Side-chain changes in a minibinder against CS7.4

An exposed tryptophan marks one end of the binding site on CS7.4 from Roseomonas. From there the site runs across strands bearing aromatic residues and a methionine to a cluster of arginines. All structures and binding effects described here were computed, and none was measured.

Target sequence: MERLTGRVIWYQPAKSYGFIQADDGGPDVMVHVTALRAAGLEGLEKGQRLSFAVEDRGGRRGAVAIRVAEGGAER

Starting binder sequence: MSKKFRELLKFIEEGLVEYFKNRYGKEAEKYLKEIESPEAKRFILRLARLVFKRDPKALVRIRKKTKSKILKKIAQFIILVYYYLEEEEEENQ

Computed backbone of the complex, before any changes:
């Protein structure tokens, strides 16, 4: 499973989903609250840097195995 | 139109506004004006019906054929909504 890095475009807790702009220039990737819970995260902030794997199910791209990017600083 | 479809349409319309604001920054103002046009509203309704019917092949085909920059951006977002809805359904199984 390929891993990418990117930044959070938007996450809406009330709607349980958001989007990541991938650094590779590809299509935006959806993130669902279940992937956040699996990573031990309660939510995301706009601009937050992440690493993640992309799960492809029949051409669908969702973020899984999410981690906050190392270094603690903006990327 | 059914209550469930009206809820889907509202979800798409509200989500599209939030997505454009966050994805395109300053450029979002012009796109938000463009989605108010009758053409954009009809396009949104058309694609929302395909989401409701669970017809992702039609969604992808329309995105590929659409030449208008704004309509193509709308289609790209609605395809992401389709994938989100499928994830929600799998959670409920």
């Amino acid at each position: 499973m390929e891993r990418l890095t990117g930044r959070v475009i938007w996450y809406q807790p009330a709607k349980s989903y958001g989007f990541i702009q991938a650094d590779d220039g590809g299509p935006d990737v959806m993130v669902h609250v279940t992937a956040l819970r699996a990573a031990g995260l309660e939510g995301l902030e706009k601009g937050q840097r992440l690493s993640f794997a992309v799960e492809d199910r029949g051409g669908r791209r969702g973020a899984v195995a999410i981690r906050v990017a190392e270094g603690g600083a903006e990327r | 139109m059914s209550k469930k479809f009206r809820e889907l349409l509202k979800f798409i319309e509200e989500g599209l506004v939030e997505y454009f604001k966050n994805r395109y920054g300053k450029e979002a103002e012009k796109y938000l004006k463009e989605i108010e046009s009758p053409e954009a509203k009809r396009f949104i309704l058309r694609l929302a019906r395909l989401v409701f019917k669970r017809d992702p092949k039609a969604l992808v085909r329309i995105r590929k054929k659409t030449k208008s920059k704004i309509l193509k951006k709308i289609a790209q977002f609605i395809i992401l909504v389709y994938y989100y809805l499928e994830e929600e359904e799998e959670e409920n199984q």

The 93-residue binder met the target through helices 1 and 5. Each variant was compared with the parent sequence, meaning the best design up to that point.

N22L/E88A was predicted to lower binding. In the parent, Asn22 on helix 1 lay against target Ile9 and Trp10 and hydrogen-bonded to Lys46, while Glu88 on helix 5 hydrogen-bonded to target His32. Neither new side chain can form such bonds, a plausible cost, although the variant could not be placed reliably on the target.

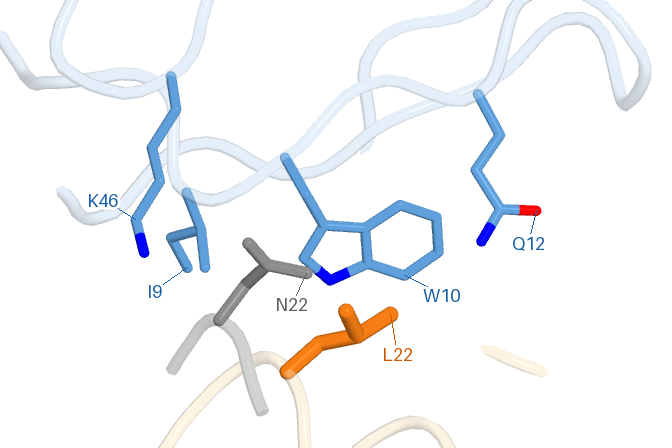
N22L is shown with the old side chain gray, the new one orange, and target Ile9, Trp10 and Lys46 blue. Each close-up shows one of several predicted models, with close polar atoms joined by dashes; a bond that most other predictions lack is treated as absent in the text.

For E87G, the computed call was weaker binding. Glu87 on helix 5 had touched target Met30 and His32 and formed a salt bridge with Arg57. The new pose was uncertain, but glycine offers no side chain for packing and tends to loosen helices.

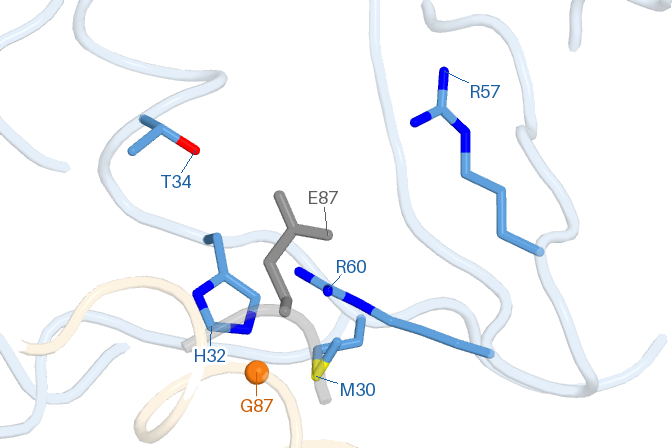
E87G is shown with target Met30, His32 and Arg57.

Against the target, K21R/Y84Q made for a worse predicted binder. Lys21 on helix 1 had only grazed target Lys46, whereas Tyr84 on helix 5 sat among target Tyr17, Met30 and His32 and hydrogen-bonded to the Lys15 backbone. Losing the tyrosine seemed the likelier cause, though the changes came together and gave no dependable pose.

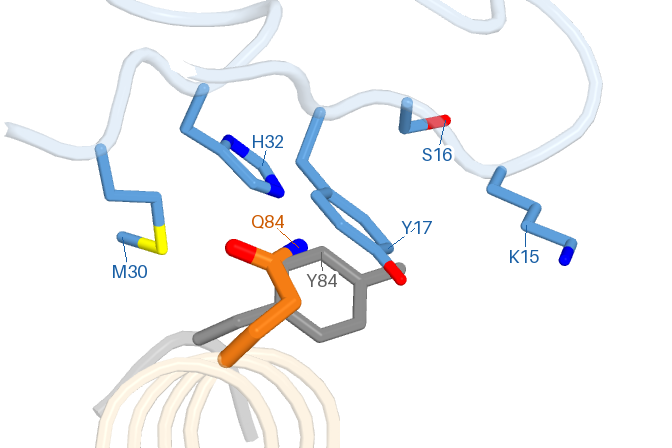
Y84Q is shown with target Lys15, Tyr17, Met30 and His32.

For F77L, the modelled binding verdict was unfavorable. Phe77 on helix 5 had rested against target Phe19. The leucine's contacts could not be established, but a smaller, nonaromatic side chain may meet that ring less well.

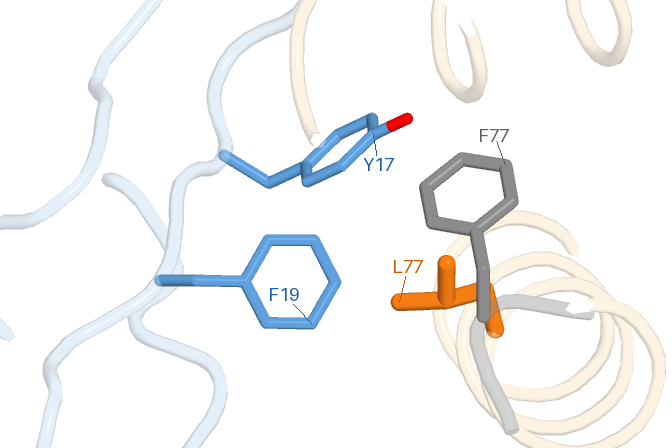
F77L is shown with target Tyr17 and Phe19.

E88R was expected to leave the binder less able to bind. Arginine cannot accept a hydrogen bond from target His32 as glutamate can, and it adds positive charge facing an already basic site. No trustworthy pose was available to check either explanation.

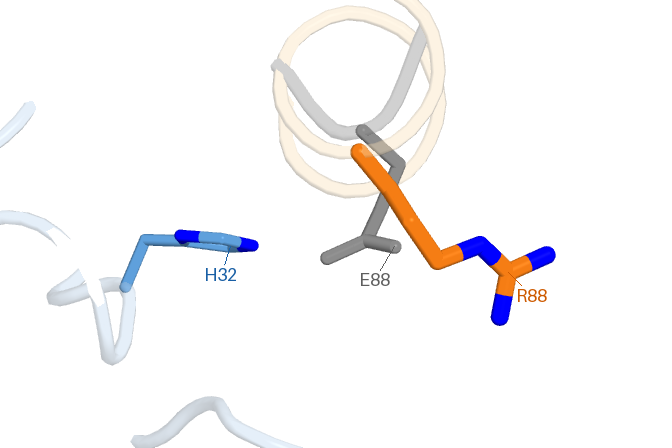
E88R, laid onto the parent's pose, is shown with target His32.

Binding was computed for E88M, and the change hurt it. The geometry was again unresolved. Since an uncharged replacement also fell short, losing the carboxylate beside target His32 probably mattered in itself.

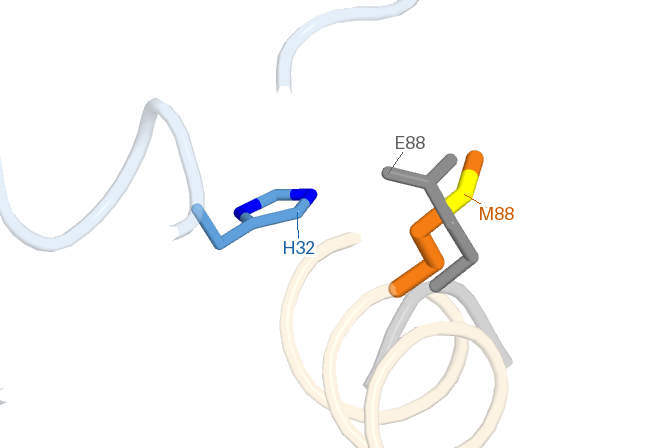
E88M is shown with target His32.

N22W/R23Y was predicted to lower binding sharply. Arg23 on helix 1 had contacted target Ile9 and Gln21 and formed a salt bridge with Asp28. Two bulky aromatics may have crowded this patch while giving up that bridge and the asparagine's bond to target Lys46, but their placement was uncertain.

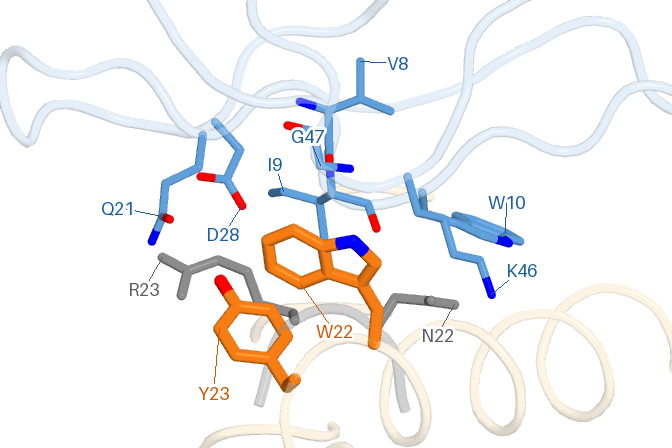
N22W/R23Y is shown with target Ile9, Trp10, Gln21, Asp28 and Lys46.

The computed call for N22W/L80V was weaker binding. Leu80 on helix 5 had reached target Phe19 and Asp28. Valine is shorter and less suited to a helix, and tryptophan may have been too large for position 22. With no reliable pose, neither change could be singled out.

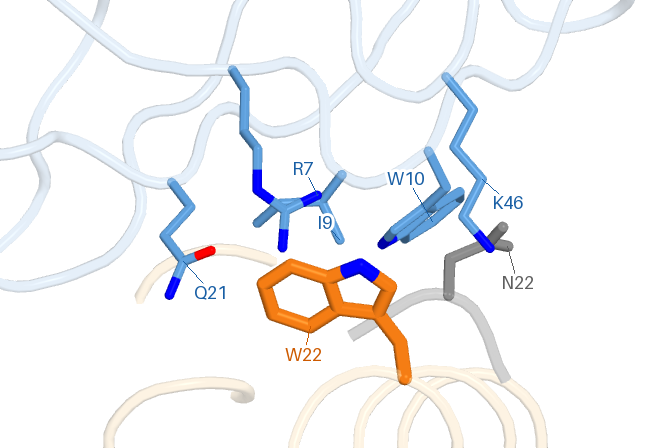
N22W is shown with target Ile9, Trp10 and Lys46.

E87I made for a far better predicted binder and was carried forward. Ile87 kept the contact with target His32 but gave up those with Met30 and Arg57, while binder Gln76 gained one with target Pro27. Taken with the glycine result, this suggested that nonpolar bulk suits the spot beside His32, although the contacts alone did not explain so large a gain.

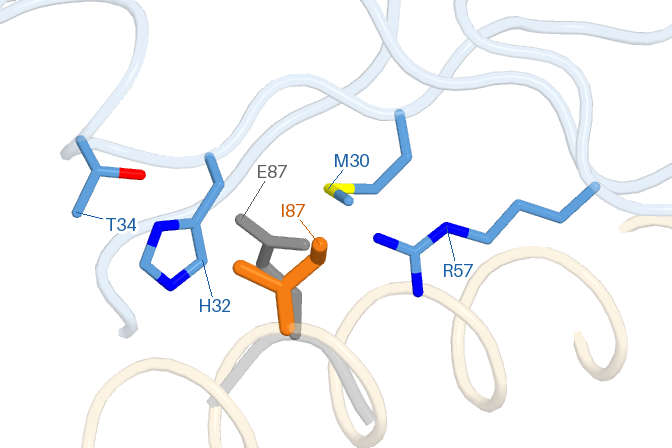
E87I is shown with target Met30, His32 and Arg57.

For E86R, the modelled binding verdict was strongly unfavorable. Glu86 on helix 5 had formed salt bridges with target Arg57 and Arg60, and the arginine instead put positive charge near Arg60, probably turning attraction into repulsion. Binder Pro56 and Ile79 also lost touch with that residue, and a new bridge to it from binder Glu90 evidently did not compensate.

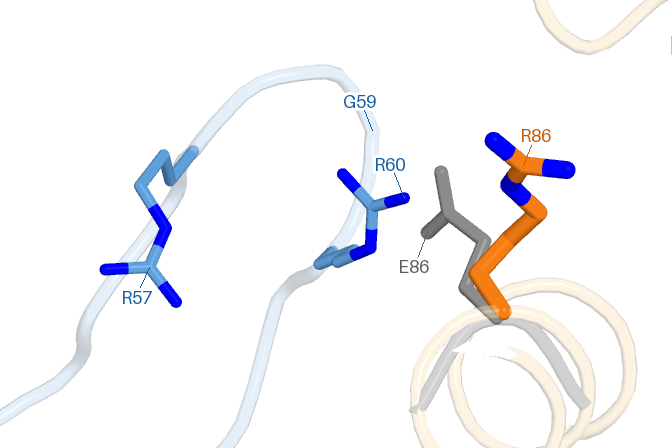
E86R is shown with target Arg57 and Arg60.

N22V/F77I was expected to leave the binder far less able to bind. Val22 still touched target Trp10 and bonded to Lys46 through its own backbone, but lost Ile9. Ile77 made no lasting contact with the target, and binder Phe11 and Arg23 also lost packing. Both β-branched replacements may have fitted poorly, but their shares could not be separated.

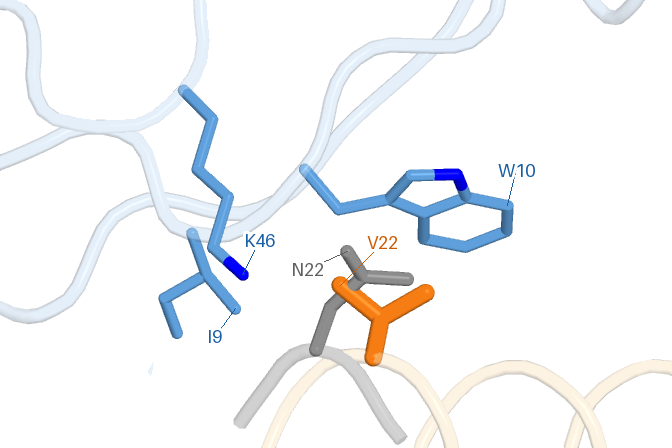
N22V is shown with target Ile9, Trp10 and Lys46.

Binding was computed for N22H/Y82D, and the pair helped it, so both changes joined E87I in the parent sequence. His22 preserved the contacts with target Ile9 and Trp10 and the hydrogen bond to Lys46. On helix 5, Asp82 formed a salt bridge with target Arg60, which the tyrosine had simply leaned against. The new charge pair, the small polar ring or both could have been responsible.

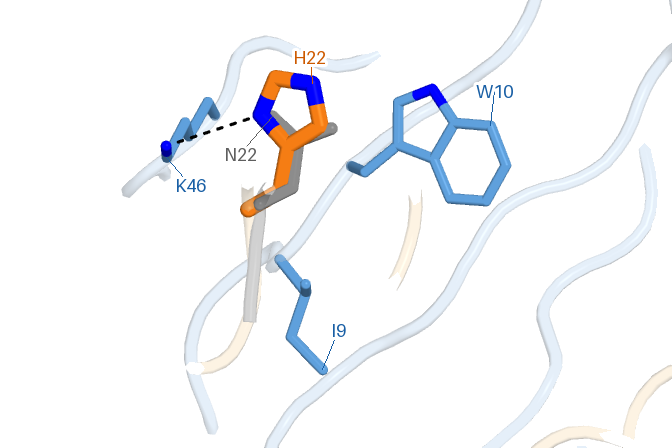
N22H is shown with target Ile9, Trp10 and Lys46.

Y83L was predicted to raise binding and was also kept. Leu83 on helix 5 retained the tyrosine's contacts with target Met30, Arg57, Arg60 and Arg61, while dropping Gly62 and a hydrogen bond to Glu55. No added contact explained the gain, but a compact aliphatic group may fit better between the methionine and the arginines' nonpolar stems.

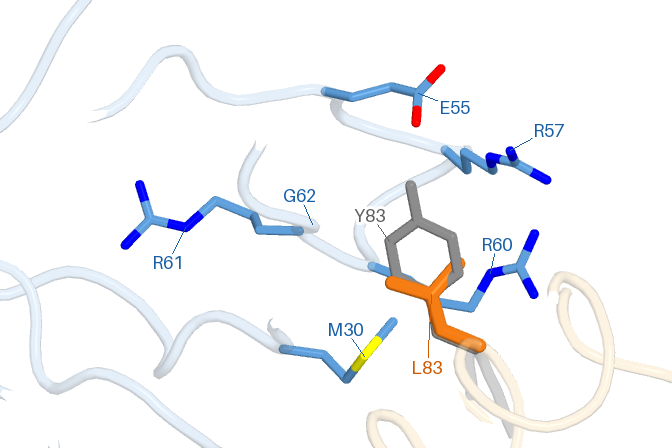
Y83L is shown with target Met30, Glu55, Arg57, Arg60 and Arg61.

For E88L/E90T, the computed call was reduced binding. Leu88 only brushed target His32, with no hydrogen bond. Farther along helix 5, Thr90 lost the glutamate's salt bridge to target Arg57 and found no stable partner. Either loss could have contributed, and the first agreed with the earlier changes at position 88.

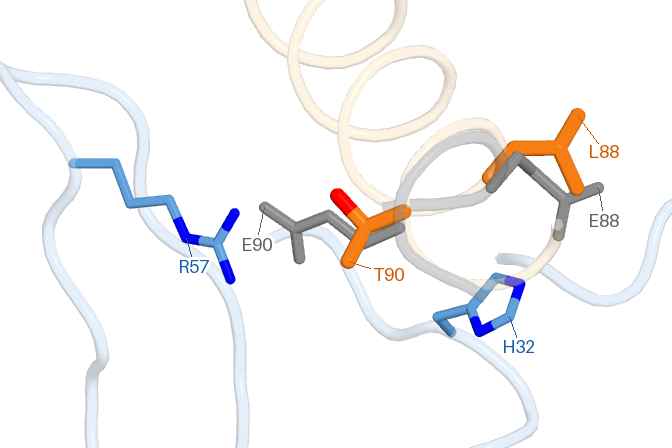
E88L/E90T is shown with target His32 and Arg57.

Y84E made for a worse predicted binder. Glu84 still touched target Tyr17 and Met30 but lost His32 and the bond to the Lys15 backbone. Elsewhere, binder Glu88 gained packing against target His32, and binder Glu18 parted from target Trp10. This largely nonpolar patch appeared to prefer tyrosine's ring and long reach.

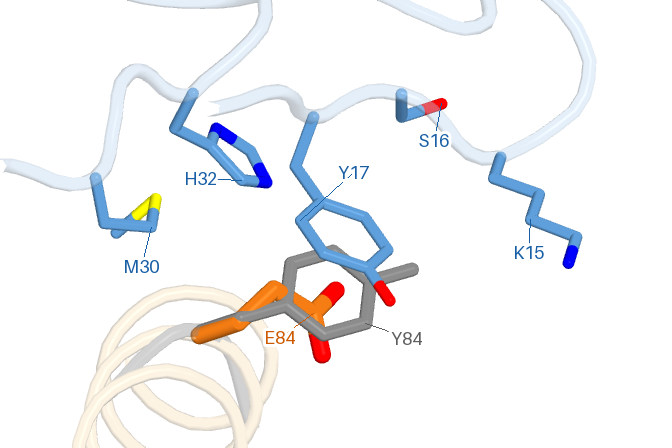
Y84E is shown with target Lys15, Tyr17, Met30 and His32.

For E18W/L83E, the modelled binding verdict was strongly unfavorable. Trp18 on helix 1 met target Trp10, as the glutamate had. Glu83 lost target Arg61 and hydrogen-bonded to the Gly62 backbone, but formed no salt bridge with the nearby arginines. Binder Phe11, His22 and Tyr84 also lost some packing. An unpaired charge beside target Met30, or the added bulk at position 18, may have unsettled the interface.

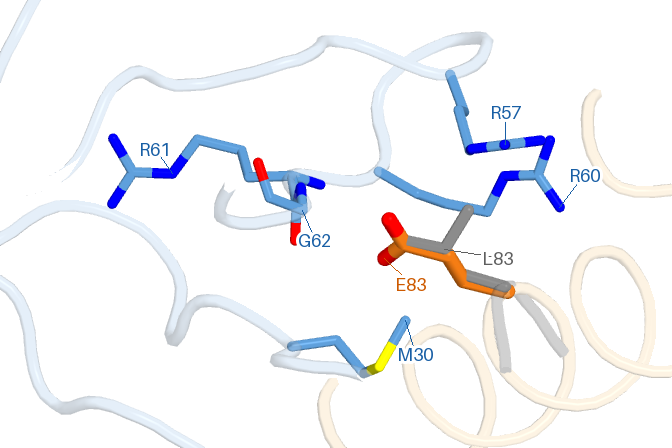
L83E is shown with target Met30, Arg57, Arg60 and Gly62.

F77Y was expected to leave the binder about as able to bind, and the parent sequence kept Phe77. Tyrosine lay against target Phe19 as phenylalanine had. Alongside the leucine and isoleucine variants, this suggested that the aromatic ring mattered and the hydroxyl added little.

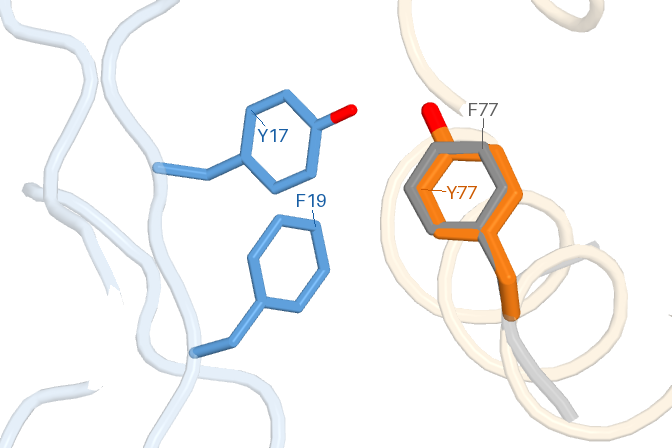
F77Y is shown with target Tyr17 and Phe19.

The best design overall carried N22H/Y82D/Y83L/E87I. It was predicted to bind far better than the start, and its interface was modelled with confidence.

Final binder sequence: MSKKFRELLKFIEEGLVEYFKHRYGKEAEKYLKEIESPEAKRFILRLARLVFKRDPKALVRIRKKTKSKILKKIAQFIILVDLYLEIEEEENQ

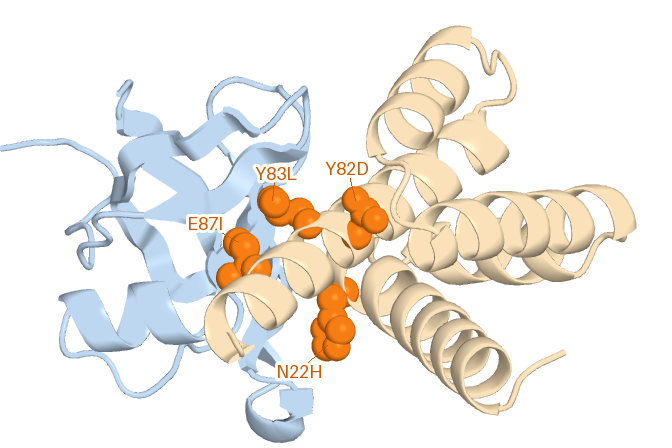
The final complex is shown with the target pale blue, the binder pale orange, and side chains that differ from the start as orange spheres.

At the center of the site, the predictions favored an aromatic ring at binder position 77 against target Phe19, and tyrosine at 84 reaching across target Tyr17, Met30 and His32. Aliphatic side chains did best nearby, with leucine at 83 beside target Met30 and isoleucine at 87 beside target His32. Around this core, they favored glutamate at 86 for target Arg57 and Arg60, and at 88 for the hydrogen bond to His32.

Support for the binder's Asp82 and Glu90 facing those arginines, Leu80 on target Phe19, His22 by target Trp10 and Lys46, and Arg23 at target Asp28 was less direct, because those positions changed only in pairs. The predictions argued against positive charge at 86, glycine at 87, replacing Glu88 and removing the rings at 77 or 84, and more tentatively against large aromatics at 22 and 23.